# Designing a minibinder against an IS200/IS605 family transposase

The target was an IS200/IS605 family transposase, or possibly one domain of it.

Target sequence: MSFELISASHAVGEANYHMQFTPAYRKSIFGDDCVKTLTRDYLLAAGKRYNISISAISFGPDHCHLFVVNCKNHSPAQVAGLLKGFSSHMMRKHHAKLFCKILAGKKFWTSGYFYRTVGAVNTVTIQHYVEESQSKHWKHAKQAQTKLIEFNSKRSAL

Starting minibinder: ERLLRVIKIKDIAIGLKILEELKKAFESKKAEANRDGDPEDAESFFKSLRESVERGDFYVILQ

Computed backbone of the complex, before any changes:
């Protein structure tokens, strides 16, 4: 009885994973910015397709890290299979020319993955830091855009 | 309303603050499904992630 309640509490707590995927033969394919950007976008598209929330992605030259949150409906193996499977399929189907010299074989990813369970993530604090980082970049772009908008609104005026 | 915003974290100091929040959330648990590598400890795993943040290859996804 009490063990079931404790297990239910842990199951409700959060299913968050920090994962690492590695290209086939540990090739440094992410040294190419196009391969890196397309792989990122296909991993995100897979997350959207399969209801897997990806909160962060990072790349080294021969690996990527993903932070996946709130995986109530998926085991780590299911998450890895869906994300790797979709991204591999799309990269090989549409973009093989970008990496065929480096990855001469049929695989995009190695057959395995690494993961760790992570505890509750302070998403409010993380979002605050992201907004701070974005605010710094937006200040200069916003100032230029504001001048453009002010110039144009003079023509449609009052 | 359903747009994903992909934010590249170019400010290293802010990226390291985000990494510290992620690090606070880490729970040490060895993955049984890892078939391709040597056993990784949390330190090696986190060091690799920190290096990617310092290179500016770190993206946060906002909903």
């Amino acid at each position: 009885m009490s063990f079931e309640l404790i297990s239910a509490s842990h199951a409700v707590g959060e299913a968050n994973y920090h994962m690492q995927f590695t290209p086939a033969y540990r090739k440094s394919i992410f040294g190419d910015d196009c391969v890196k950007t397309l792989t990122r976008d296909y991993l995100l598209a897979a997350g959207k397709r399969y209801n897997i929330s990806i909160s962060a992605i990072s790349f080294g030259p021969d690996h990527c890290h993903l932070f996946v949150v709130n995986c109530k409906n998926h085991s780590p193996a299911q998450v890895a299979g869906l994300l790797k499977g979709f991204s591999s399929h799309m990269m090989r189907k549409h973009h093989a020319k970008l990496f065929c010299k480096i990855l001469a074989g049929k695989k995009f990813w190695t057959s395995g993955y690494f993961y760790r369970t992570v505890g509750a993530v302070n998403t409010v604090t993380i979002q605050h830091y992201v907004e701070e980082s974005q605010s710094k970049h937006w200040k200069h772009a916003k100032q230029a855009q504001t001048k453009l908008i002010e110039f144009n609104s003079k023509r449609s005026a009052l | 309303e359903r747009l994903l915003r992909v934010i590249k974290i170019k400010d290293i100091a802010i990226g390291l603050k985000i990494l510290e929040e992620l690090k606070k959330a880490f729970e040490s648990k060895k993955a049984e499904a890892n078939r391709d590598g040597d056993p990784e400890d949390a330190e090696s795993f986190f060091k690799s992630l920190r290096e990617s943040v310092e290179r500016g290859d770190f993206y946060v996804i906002l909903q």

Every structure and change in binding described here was predicted by a computer model, not measured.

## 1. A33M

We began with the swap A33M, which left computed binding about level. In a binder loop, A33 had only grazed the target's Y113, while the longer methionine lay against Y115. The new contact brought no clear benefit, so the starting design remained the running best.

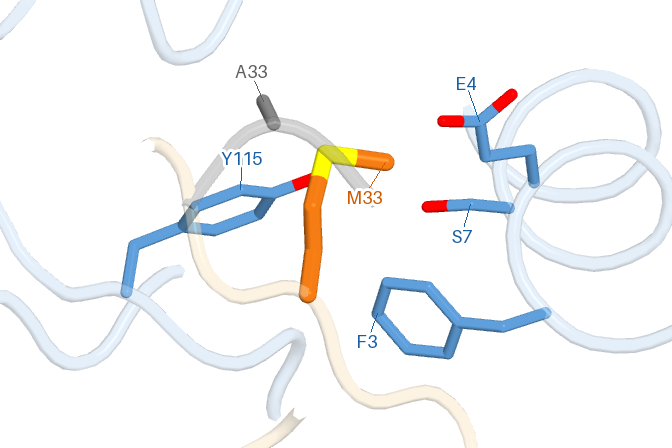
A33M near target Y115, with the old binder laid onto the new pose, the old side chain gray, the new one orange and target residues blue. Each close-up shows one of several predicted models, with close polar atoms joined by dashes; the description keeps to bonds found in a majority of the models.

## 2. S48A

S48A, in the binder's second helix, was predicted to make little difference to binding. Serine had hydrogen-bonded to target H63 and H65, and alanine, lacking the hydroxyl, merely brushed them. Those bonds seemed dispensable, although shifts elsewhere may have compensated. We kept serine.

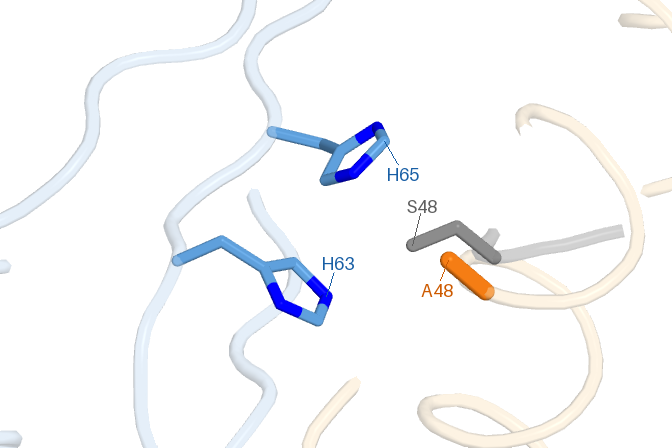
S48A beside target H63 and H65.

## 3. N34A

With N34A, computed binding again held steady. This binder loop position traded contact with target Y113 for contact with F114. Binder E32 also gained a hydrogen bond to target T117, while binder E40 lost its backbone bond to R116. The exchanges apparently balanced, and the swap was dropped.

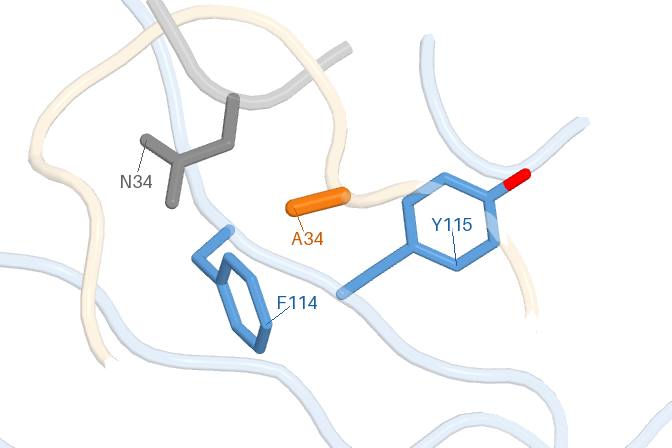
N34A near target F114 and Y115, with the old binder laid onto the new pose.

## 4. L49K

The L49K mutant was predicted to bind about as well as the running best. Leucine, in the second helix, had rested against target H65 and F67. Lysine hydrogen-bonded to H18 and H65 but gave up F67, and binder F45 lost touch with target Q20 and F114. Polar gains may have offset the lost packing, and leucine stayed.

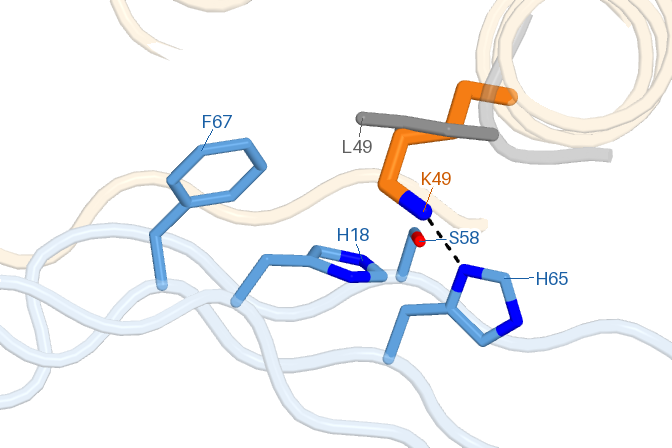
L49K among target H18, S58, H65 and F67.

## 5. L49M

At the same position, L49M was predicted to improve binding. Methionine kept both of leucine's partners, target H65 and F67. Nearby, binder S52 switched its hydrogen bond from target S58 to the backbone of F59, but that bond had also appeared in mutants with no benefit.

So what might methionine have offered? It is flexible like lysine but nonpolar like leucine, which perhaps let it settle more closely against the rings. This mutant became the running best.

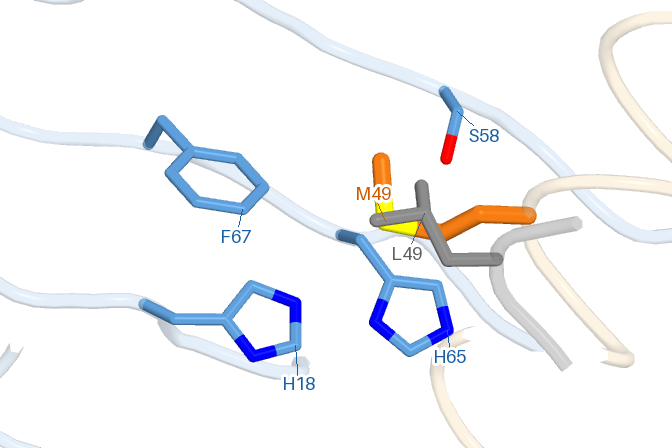
L49M among target H18, S58, H65 and F67.

## 6. I18A

Computed binding went down with I18A, in the binder's first helix. Isoleucine had lain against I126 and Y129 on a target helix, whereas alanine reached only I126. The salt bridge from binder D11 to target K136 also disappeared, though another formed between binder R5 and target E131. The likeliest cost was lost hydrophobic bulk against the tyrosine ring, and we kept isoleucine.

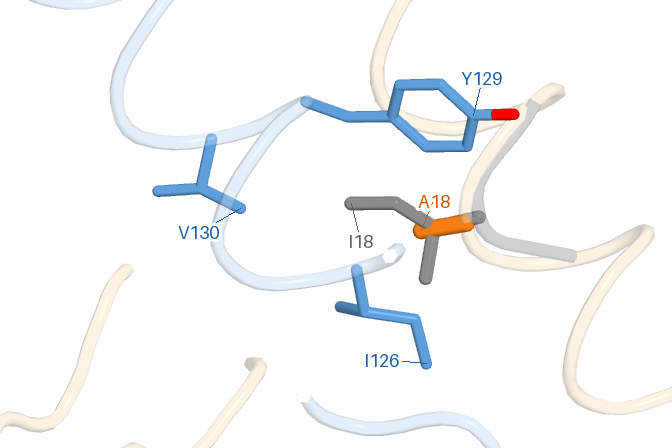
I18A facing target I126, Y129 and V130.

## 7. S44R

Next came S44R, in the binder's second helix, and computed binding went up. Neither serine nor arginine made lasting contact with the target, and no new interaction appeared elsewhere, so the contacts did not explain the gain. Arginine generally suits helices better than serine, and it may have steadied the binder itself. The running best now carried L49M and S44R.

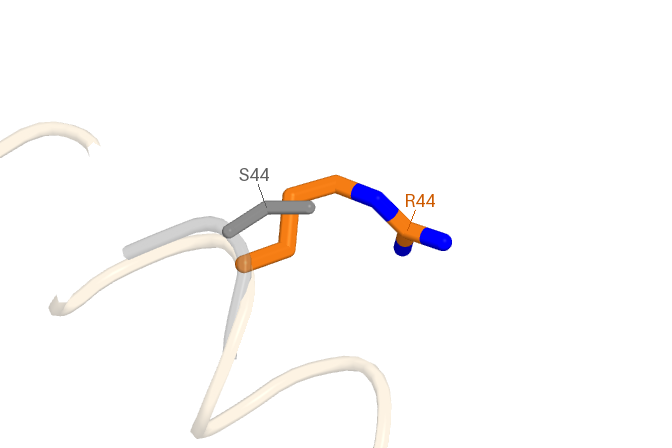
S44R, with no target residue close enough to be drawn.

## 8. F58N

F58N was predicted to impair binding severely. Phenylalanine had sat against target S58, in the binder's second strand, whose backbone paired with a target strand. With asparagine, the model could not place the binder reliably, leaving no new contacts to interpret. The large nonpolar ring may have supported the strand pairing or the binder's own fold. The swap was discarded.

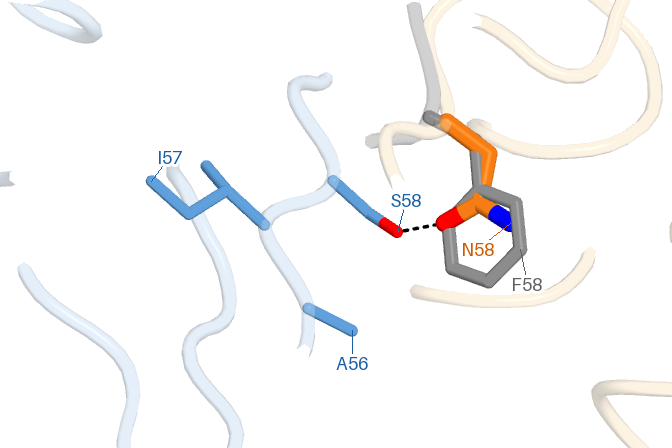
F58N beside target A56, I57 and S58.

## 9. E21T

When we made E21T in the first helix, computed binding went down. Threonine touched target T125 and I126, just as glutamate had, so the partners offered no explanation. Being shorter and branched near the backbone, threonine may have covered them less well or strained the helix. Glutamate stayed.

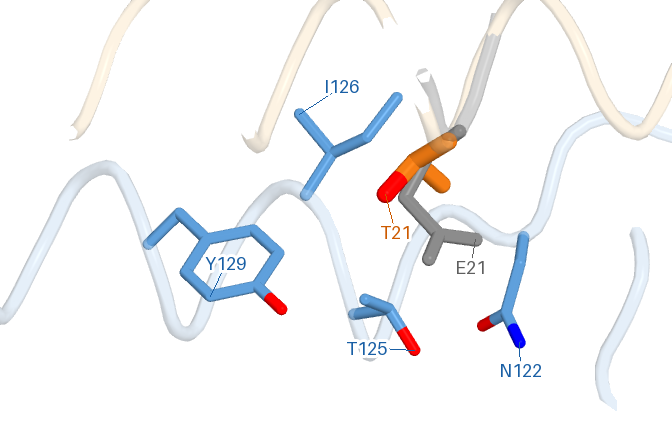
E21T near target N122, T125, I126 and Y129.

## 10. L22I

The neighboring swap, L22I, left computed binding essentially unchanged. Leucine had nestled among target F67, V121 and I126, a hydrophobic patch joining strand, loop and helix. Isoleucine retained only F67, yet its similar size and nonpolar character apparently sufficed. The running best kept leucine.

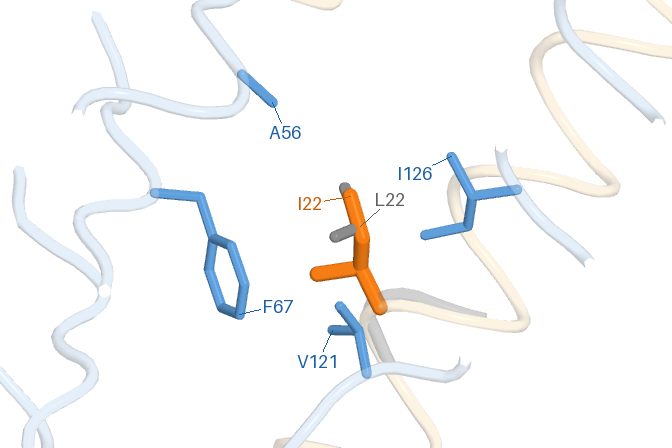
L22I among target A56, F67, V121 and I126.

## 11. L22N

For L22N, computed binding went down sharply. Asparagine also retained only target F67, so the missing partners could not by themselves explain the difference from isoleucine. Chemistry probably did: a polar amide pays to shed its water, and hydrophobic neighbors offer no hydrogen bonds in return. We did not keep it.

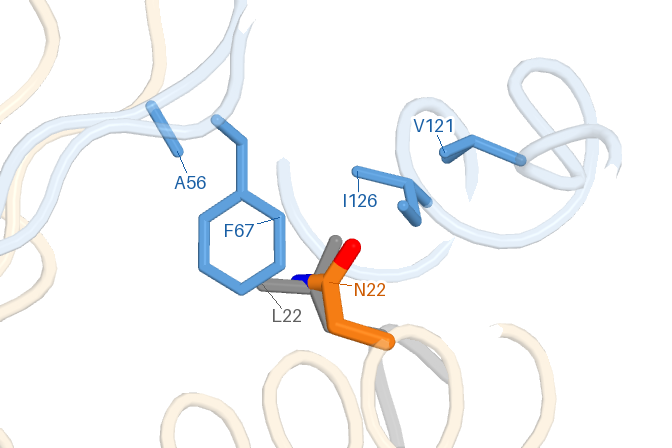
L22N among target A56, F67, V121 and I126.

## 12. K17P

K17P, also in the first helix, was predicted to impair binding. Proline still touched target Y129, as lysine had. However, binder I14 lost contact with target Y129 and E132, and binder L22 with I126. Proline cannot donate a backbone hydrogen bond, so it plausibly distorted the helix and displaced these neighbors. New contacts elsewhere did not make up the loss, and lysine stayed.

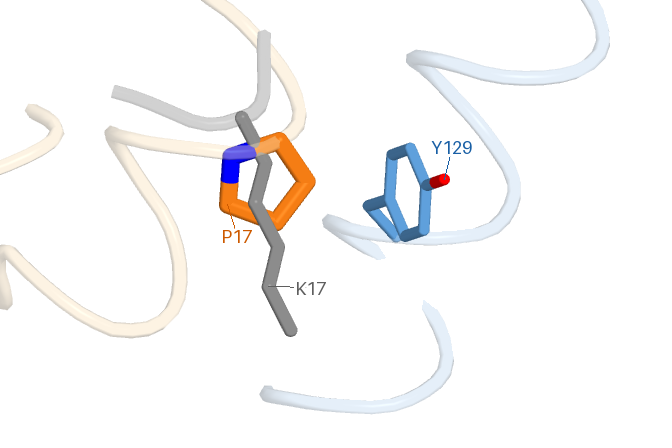
K17P against target Y129.

## 13. D57Y

We then tried D57Y, in the loop leading into the binder's second strand, and computed binding went down steeply. Aspartate had formed a salt bridge with target K36. Tyrosine still touched K36, preserved the backbone hydrogen bond to target F59 and added a hydrogen bond to target D33, but it had no negative charge to offer. That pointed to the salt bridge as important, though the ring's bulk may also have mattered. We retained aspartate.

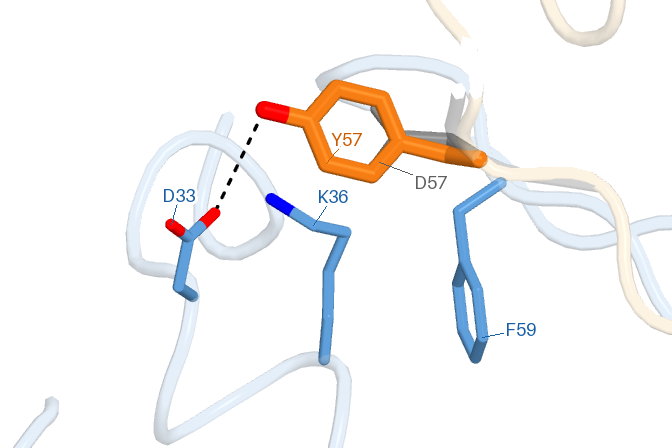
D57Y near target D33, K36 and F59.

## 14. G37N

The loop swap G37N was predicted to improve binding. Glycine had made no persistent target contact, and asparagine only skimmed target R116. Elsewhere, binder F26 gained a backbone hydrogen bond to R116, and binder F58 reached target A56. Each of those contacts had also appeared in a mutant that fared worse, so neither was a sure explanation. Replacing flexible glycine perhaps helped organize the loop. G37N joined the running best.

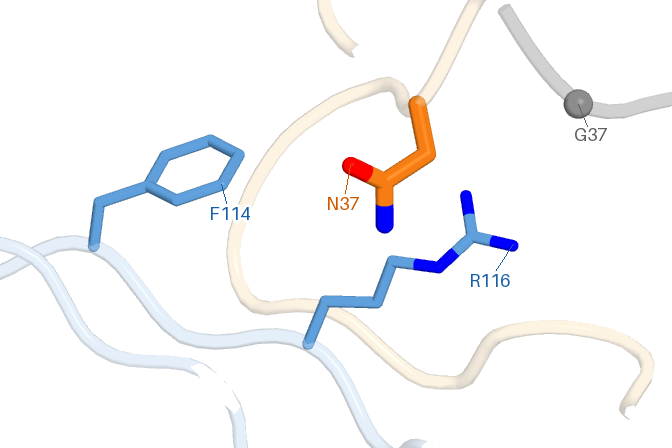
G37N near target F114 and R116, with the old binder laid onto the new pose.

## 15. E32L

E32L, in the same loop, had no clear effect on computed binding. Glutamate had hydrogen-bonded to target T117 through its backbone, and leucine did likewise, which probably explained the tolerance. Binder N34 gained a backbone bond with target Y115, while binder K29 lost contact with V118 and G119. The running best stood.

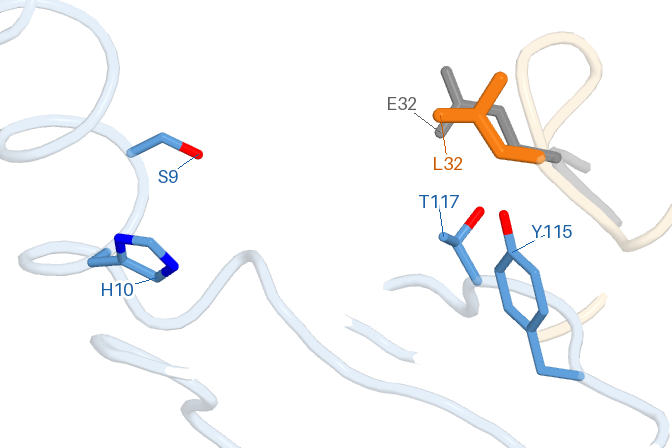
E32L near target S9, H10, Y115 and T117.

## 16. F58E

With F58E, computed binding went down drastically. Phenylalanine had been lying against target A56 and S58, and glutamate left the model without a trustworthy arrangement of the complex. Since neutral asparagine had done the same, charge alone was an unlikely cause. Both swaps replaced a large hydrophobic ring with a smaller polar group. Phenylalanine stayed.

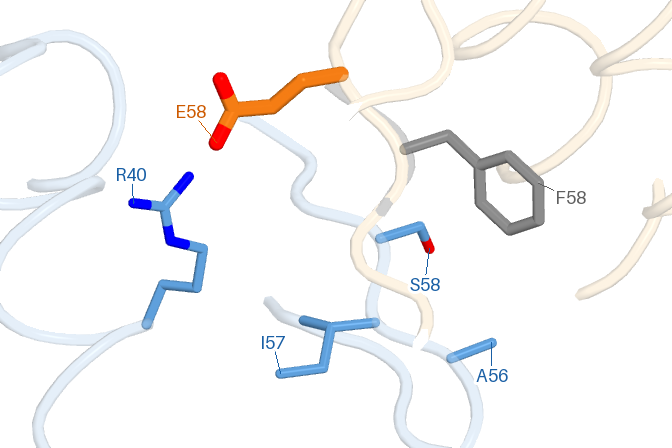
F58E near target R40, A56, I57 and S58, with the mutant laid onto the earlier design's pose.

## What the target wants

The best design overall carried S44R, G37N and L49M. It was predicted to bind far better than the start, with a confidently modelled interface.

Final sequence: ERLLRVIKIKDIAIGLKILEELKKAFESKKAEANRDNDPEDAERFFKSMRESVERGDFYVILQ

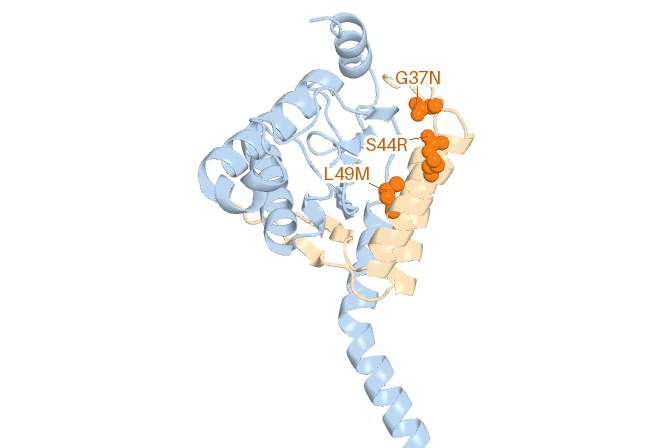
The whole final complex, with the target pale blue, the binder pale orange and side chains that differ from the start as orange spheres.

The predictions favored a binder strand running alongside the target's, with D57, Y59 and I61 making backbone hydrogen bonds to target F59, I57 and S55, respectively. Here they preferred aspartate at binder position 57, opposite target K36, and a large nonpolar ring at 58.

Along the binder's first helix, they favored hydrophobic bulk at 18, against target I126 and Y129, and leucine or isoleucine at 22, near F67. In the second helix, methionine did best at 49, against target H65 and F67. Arginine at binder 44 and asparagine at 37 raised computed binding with little or no direct contact, while the swaps at 32, 33, 34 and 48 were tolerated.

What the predictions argued against was losing the charge at binder 57, putting polar side chains at 22 or 58, trimming 18 to alanine, or placing proline at 17 or threonine at 21 in the first helix.